An arginine on a helix of the target, a YqcC-like domain-containing protein from Erwiniaceae, lies among nonpolar side chains at the site addressed by this nanobody (VHH). All structures and outcomes described here are computed predictions, and none has been measured in an experiment.

Target sequence: MSREQQVQQRLLAIESLLKQAGLWQYVAPVSEAFTSTEPFCLDTMTPLQWLQWILLPRMQALLDAGAPLPVSMALAPYYEVALEGEIPERAQLLHLLNEFDQLFESP

Starting nanobody: EVQLVESGGRLVRTGGSLRLSCAASGFTVSILDMGWFRQAPGKEREVVAAINGFTGGTWHADFVKGRFTISRDNAKNTVYLQMNSLKPEDTAVYYCAAQSGFGSIRRPENYDYWGQGTQVTVSS

Here is the predicted structure of the unmutated complex.
Amino acid sequence: MSREQQVQQRLLAIESLLKQAGLWQYVAPVSEAFTSTEPFCLDTMTPLQWLQWILLPRMQALLDAGAPLPVSMALAPYYEVALEGEIPERAQLLHLLNEFDQLFESP
Amino acid sequence: EVQLVESGGRLVRTGGSLRLSCAASGFTVSILDMGWFRQAPGKEREVVAAINGFTGGTWHADFVKGRFTISRDNAKNTVYLQMNSLKPEDTAVYYCAAQSGFGSIRRPENYDYWGQGTQVTVSS
Repeated sequence: MSREQQVQQRLLAIESLLKQAGLWQYVAPVSEAFTSTEPFCLDTMTPLQWLQWILLPRMQALLDAGAPLPVSMALAPYYEVALEGEIPERAQLLHLLNEFDQLFESP
Repeated sequence: EVQLVESGGRLVRTGGSLRLSCAASGFTVSILDMGWFRQAPGKEREVVAAINGFTGGTWHADFVKGRFTISRDNAKNTVYLQMNSLKPEDTAVYYCAAQSGFGSIRRPENYDYWGQGTQVTVSS
């Protein structure tokens, strides 16, 4: 299985978990939230908003276009702190994010 | 293969204008984050302006606000830096860069793909 196929499967798994946990949002953030230039849109989005509305769609666009994938990824450290005491699904989500990050590690 | 090629650098007089171009190949400029950086002799490379590829959000360093504007033309797969009211302090090699990751668009260490640079010289 190619790395691109593995990335695609992990994106689906993250989406499925968010939906099953009732965390999937059906109303997008306001358009101004998408103009942020801060990492993780820290000034305009919650961590779960950024995951759903930036990470998943951008990674899908990279895959769809055959564009170069990131050379490194560190989602899990950010969410480990951001989700502390927030949701019952924290451990499951962090597990998926750790697996996702590992797809971008250098040998 | 990702490739970035800058063009448009030349000698101009103080107060003049110049537009730099960065032609991209191997990816679509509307997907990756893109930035313009500059490096004068004996100085560290510094961010001038950047654009978030996915969202289109732009950022400009304070020392160029009101004078420089980053933009892109998706049909030509090209990113531009419009430089107005040029000063001798703007003399530097200007680099185009791209990242596919999610790090700050303002930090050069987050960019994985770099052009060769184009020299801009502003005379008194």

Numbering runs sequentially along each chain and follows no antibody scheme. The arginine is target Arg58, which meets binder Asp33 in CDR1, Phe54 in CDR2, and Ser100, Gly101 and Phe102 in CDR3. Target loops around Thr37 and Pro70 flank it. Every edit is in the binder, and each mutant is compared with its parent, the best design so far.

## Mutant 1: S100V

Ser100 in CDR3 lies against target Pro70 and hydrogen-bonds to the backbone of target Leu69, while its own backbone bonds to Arg58. With S100V, predicted affinity is about the same, and the parent stays. Valine keeps the Arg58 bond and packs against Leu69 and Pro70. Elsewhere, the backbones of binder Ile31 and Gln99 gain bonds to Arg58, and binder Asp112 leaves target Val71. These gains may offset the losses, which include the serine's bond to Leu69.

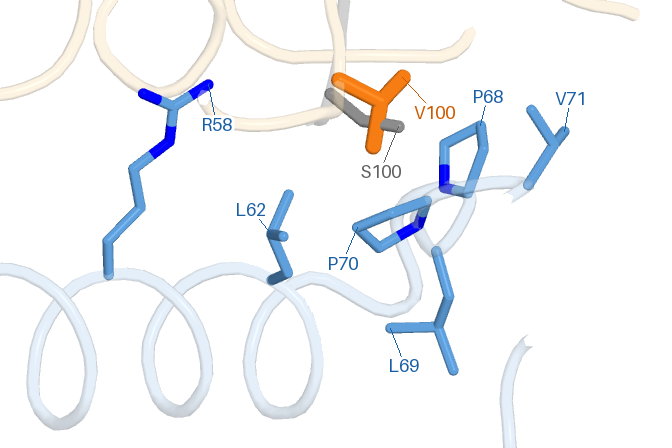
S100V beside target Arg58, Leu69 and Pro70, with the old side chain gray, the new one orange and target residues blue. In every panel, a dashed line is a polar contact in that particular model; the text goes by what most predictions agree on, which may be fewer bonds.

## Mutant 2: D33A+F54Y

Binder Asp33 forms a salt bridge with target Arg58, and Phe54 covers target Ile54, Pro57 and Arg58. The pair D33A+F54Y lowers predicted affinity and is dropped. Alanine hardly reaches the arginine, and tyrosine no longer meets Pro57. The missing charge pair is a likely cause, although the two edits cannot be separated.

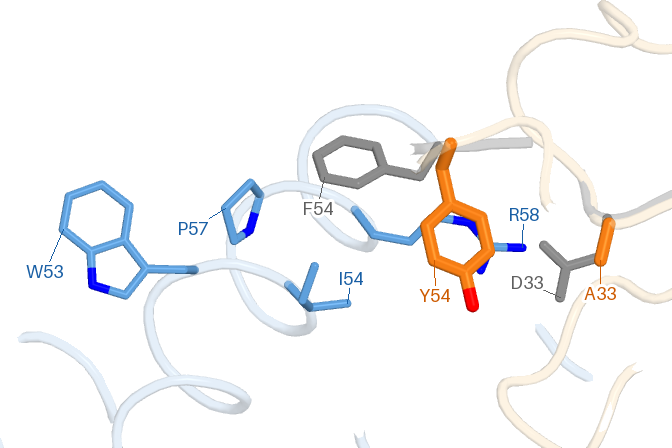
D33A+F54Y with target Ile54, Pro57 and Arg58.

## Mutant 3: I31L

I31L moves the branch point of a CDR1 side chain that rests on target Leu62. Predicted affinity is higher, and this mutant becomes the parent. Leucine sits against target Ala61 instead. Since size and hydrophobicity scarcely differ, its shape probably suits this face of the helix better.

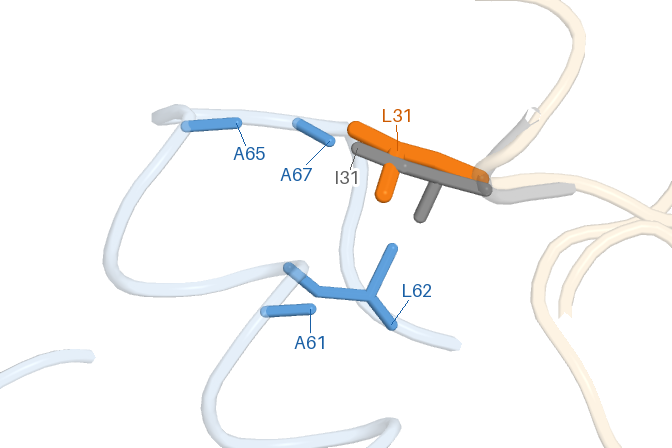
I31L near target Ala61 and Leu62.

## Mutant 4: S100I

S100I puts a larger, branched group in place of the serine that contacts target Arg58, Leu69 and Pro70. The result is lower predicted affinity, so serine remains. Isoleucine retains the backbone bond and spreads over target Pro68, Leu69 and Pro70, but binder Phe54, Asp112 and Tyr113 lose their respective contacts with target Ile54, Val71 and Pro68. One carbon more than valine seems enough to disturb the wider fit.

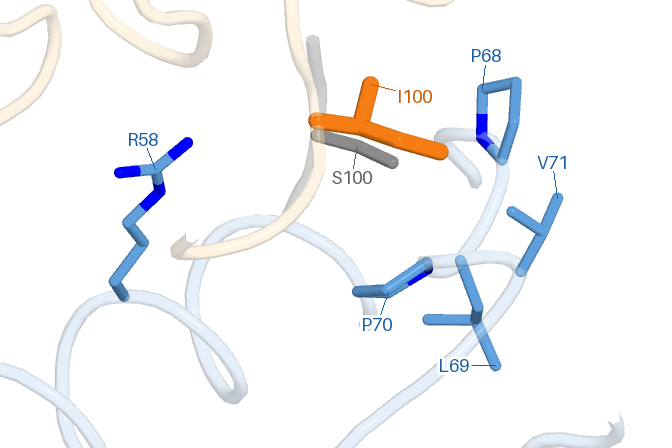
S100I with target Arg58 and the loop from Pro68 to Val71.

## Mutant 5: D33F

An aromatic ring replaces the carboxylate paired with target Arg58 in D33F. Predicted affinity is far lower, and the edit is discarded. The nanobody cannot be placed reliably, so no new contacts can be assigned. Phenylalanine, like alanine, forfeits the salt bridge, and its bulk may also crowd the arginine.

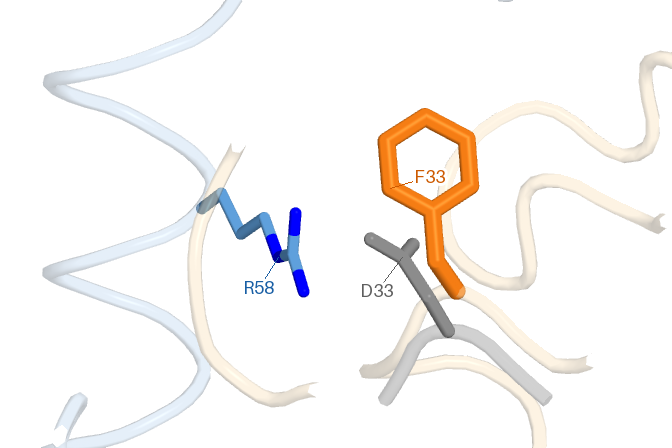
D33F and target Arg58.

## Mutant 6: G101W

Gly101 in CDR3 bonds to target Arg58 through its backbone, and G101W gives it the largest side chain available. This mutant falls far below the parent in predicted affinity. Its binding geometry is uncertain. Plausibly the loop has no room for an indole, or needs a backbone conformation that glycine adopts most easily.

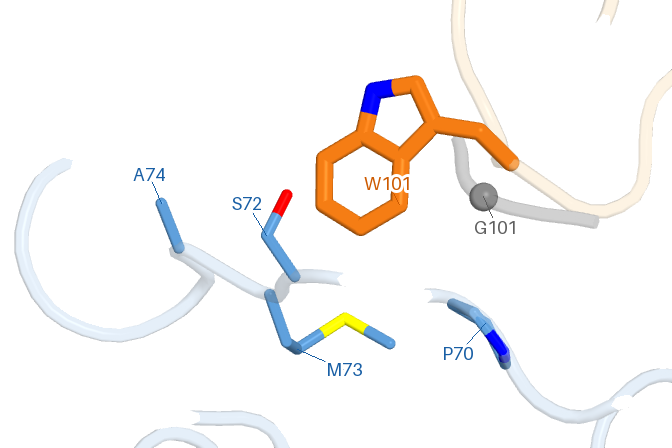
G101W with target Pro70, Ser72 and Met73.

## Mutant 7: G57D

G57D adds a carboxylate in CDR2, where glycine only grazes target Thr35 and Thr37. Predicted affinity comes out lower, and the parent is kept. Aspartate reaches Thr35, but binder Thr55 loses its hydrogen bond to the backbone of target Phe34. That loss, or the cost of partly burying a charge, may outweigh the added contact.

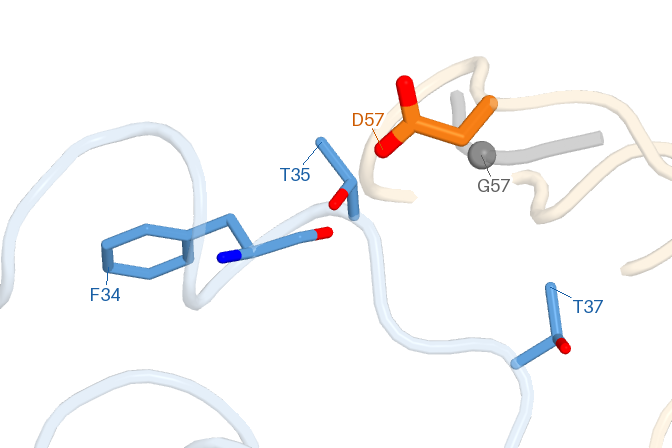
G57D beside target Phe34, Thr35 and Thr37.

## Mutant 8: F54W

F54W enlarges the CDR2 ring lying across target Ile54, Pro57 and Arg58. There is little change in predicted affinity, and phenylalanine stays. Tryptophan preserves those contacts and extends to target Ala61. The smaller ring apparently covers the useful surface already.

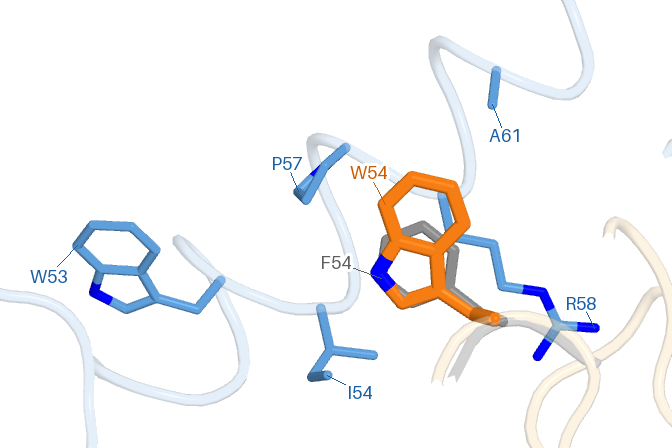
F54W with target Ile54, Pro57, Arg58 and Ala61.

## Mutant 9: L32W+G101N

Leu32 in CDR1 makes only glancing contact with target Arg58, Leu62 and Pro68, whereas binder Gly101 has its backbone bond to Arg58. For L32W+G101N, predicted affinity is much lower, and neither edit is kept.

Tryptophan meets Pro68, and asparagine bonds to the backbone of target Val71, with the Arg58 bond at that position gone. Binder Leu31 gains contact with Leu62, but binder Ser100 loses its bond to target Leu69 and Tyr113 comes off Pro68. A displaced CDR3 would fit the G101W result, though L32W may share responsibility.

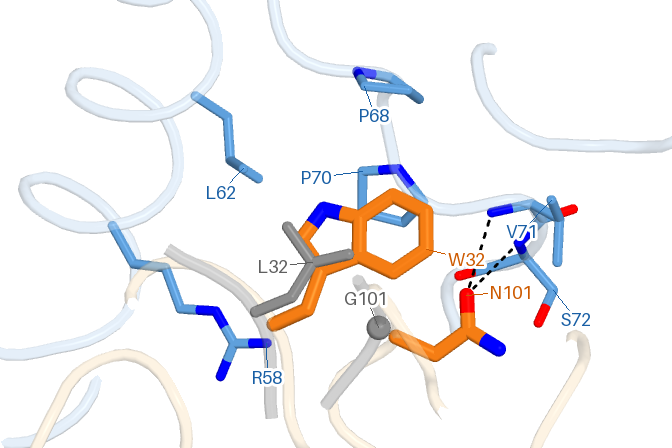
L32W+G101N among target Arg58, Leu62, Pro68 and Val71.

## Mutant 10: F102W+S104N

Binder Phe102 nestles among target Trp50, Leu55, Arg58, Met59 and Met73, while its CDR3 neighbor Ser104 just brushes target Pro39. F102W+S104N sharply lowers predicted affinity, leaving the parent in place. No dependable arrangement of the complex emerges. Tryptophan may overfill the largely nonpolar pocket, but neither edit is tested alone.

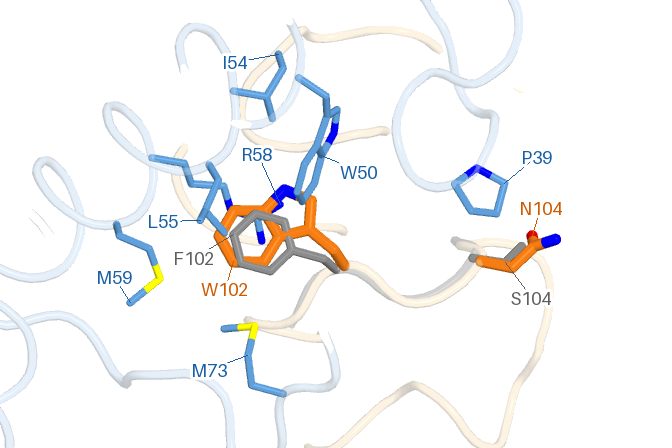
F102W+S104N with target Pro39, Trp50, Leu55, Met59 and Met73.

## Mutant 11: S100E

S100E introduces a long acidic side chain where serine bonds to target Arg58 and Leu69 and touches Pro70. Much lower predicted affinity follows, and the edit is set aside. The placement is too uncertain to yield contacts. Given the results with valine and isoleucine, glutamate is probably too long, and its charge poorly suited to this nonpolar loop.

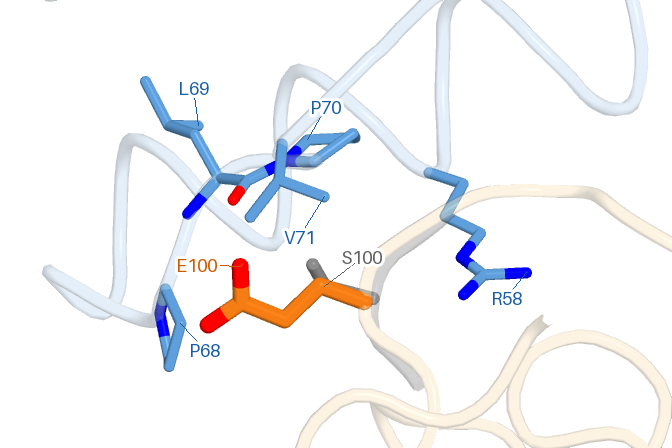
S100E laid onto the parent's pose, with target Arg58, Leu69 and Pro70.

## Mutant 12: G57A

G57A adds a methyl group to the CDR2 glycine at the fringe of target Thr35 and Thr37. Predicted affinity is far higher, and the edit joins I31L in the parent. Alanine settles against Thr35. Binder Thr55 gives up packing against target Phe34 but keeps the hydrogen bond lost with aspartate. A small neutral group probably fills the gap without burying a charge, and may also stiffen the loop; the contacts alone hardly explain so large a gain.

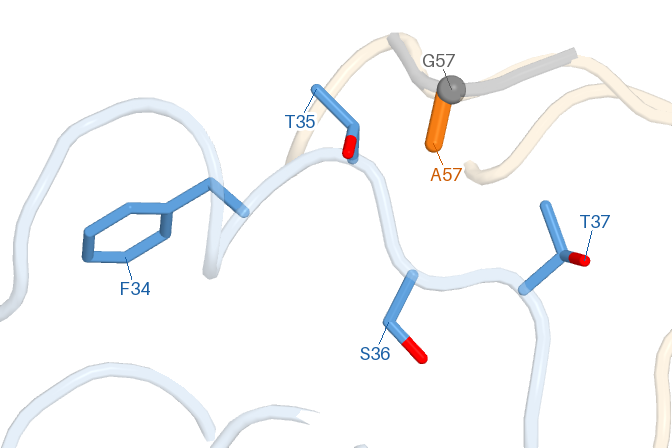
G57A beside the target segment from Phe34 to Thr37.

## Mutant 13: D112S

Asp112 in CDR3 leans on target Val71, and D112S shortens it and removes its charge. Predicted affinity holds roughly level, so aspartate is retained. Serine is almost out of reach of Val71, which suggests that this contact contributes little.

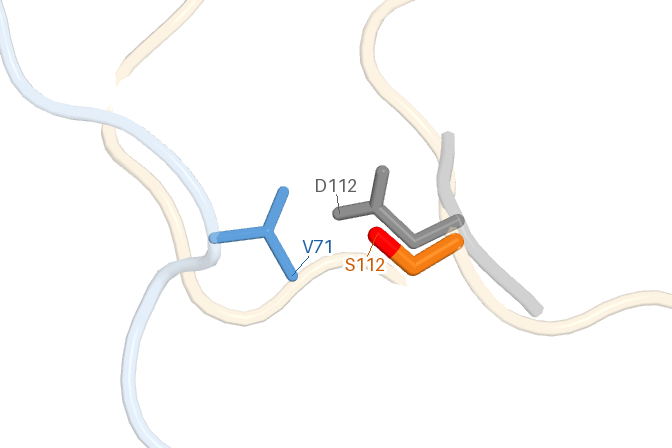
D112S and target Val71.

## Mutant 14: S100A+S104D

S100A+S104D replaces two CDR3 serines, the first engaged with target Arg58, Leu69 and Pro70, the second skimming target Pro39. The mutant has higher predicted affinity, and both edits are carried forward. Alanine keeps the backbone bond to Arg58 and the contact with Pro70, trading the Leu69 hydrogen bond for nonpolar contact. Aspartate now rests against Pro39. A compact fit at position 100, closer contact at 104, or both could account for the gain.

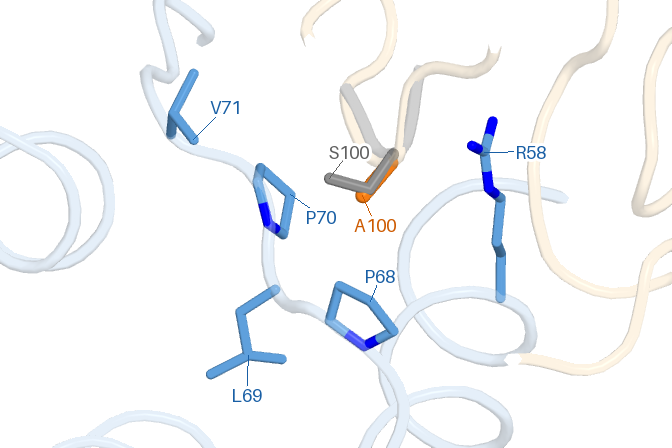
S100A with target Arg58, Leu69 and Pro70.

## Mutant 15: W59A

W59A removes a CDR2 indole that lies on target Thr37. Predicted affinity is essentially unchanged, and the parent stands. Alanine still touches Thr37, binder Ile105 loses contact with it, and binder Arg106 gains hydrogen bonds to its side chain and backbone. These bonds may compensate for the missing ring.

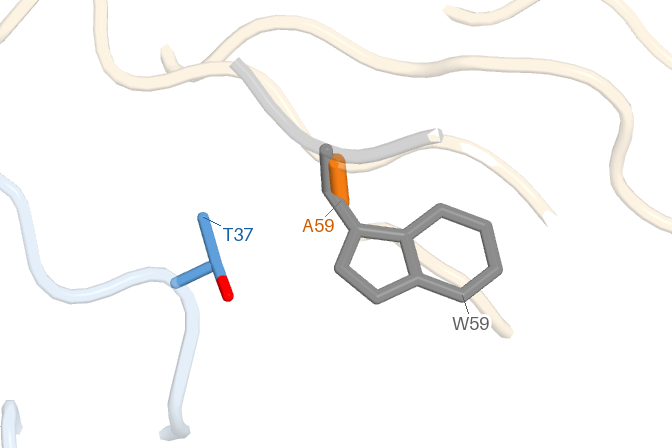
W59A and target Thr37.

## Mutant 16: G101E

G101E places glutamate at the glycine whose backbone bonds to target Arg58. Predicted affinity drops far below the parent's, and glycine stays. Glutamate keeps that bond, touches target Pro70, and hydrogen-bonds to target Ser72 and the Val71 backbone. However, binder Leu31 leaves target Ala61, and binder Gln99 loses a backbone bond to Arg58. Making room for a side chain here seems to cost more than its contacts return.

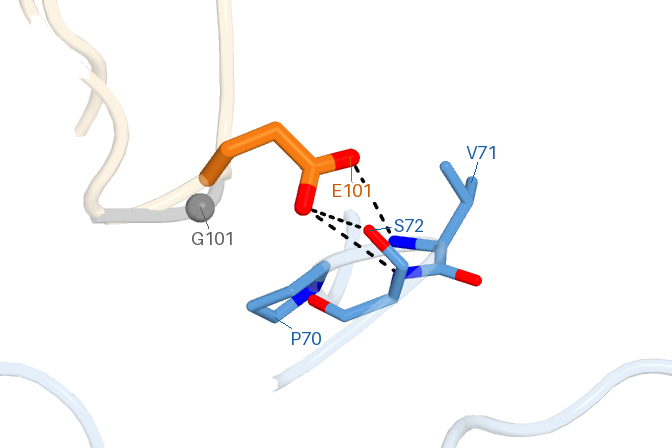
G101E beside target Pro70, Val71 and Ser72.

## The resulting design

The best design overall carries I31L+G57A+S100A+S104D. Its predicted affinity is far higher than that of the start, and its interface is modelled with confidence.

Final nanobody: EVQLVESGGRLVRTGGSLRLSCAASGFTVSLLDMGWFRQAPGKEREVVAAINGFTGATWHADFVKGRFTISRDNAKNTVYLQMNSLKPEDTAVYYCAAQAGFGDIRRPENYDYWGQGTQVTVSS

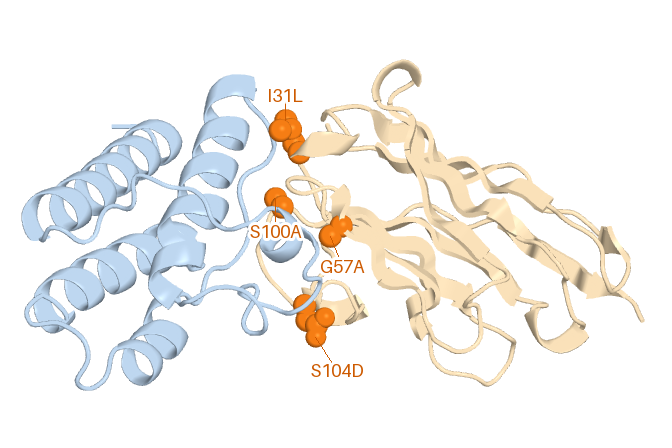
The whole final complex, with the target pale blue, the binder pale orange and side chains that differ from the start as orange spheres.

The predictions favor a binder organized around target Arg58, with a carboxylate at binder position 33 and backbone hydrogen bonds from positions 99 to 101. Binder Phe102 occupies the adjoining nonpolar pocket, and either phenylalanine or tryptophan at 54 covers the helix. Around this core they favor modest side chains: leucine at 31, alanine at 57, and a small neutral residue at 100, best as alanine accompanied by Asp104. Binder positions 59 and 112 tolerate the smaller residues tried.

The predictions argue against replacing binder Gly101, removing the acid at 33, or using aspartate at 57 or isoleucine or glutamate at 100. Enlarging binder Phe102 is also suspect, though tested only in a pair. New contacts appear to help only when the hydrogen bonds around target Arg58 and to the target Phe34 backbone survive.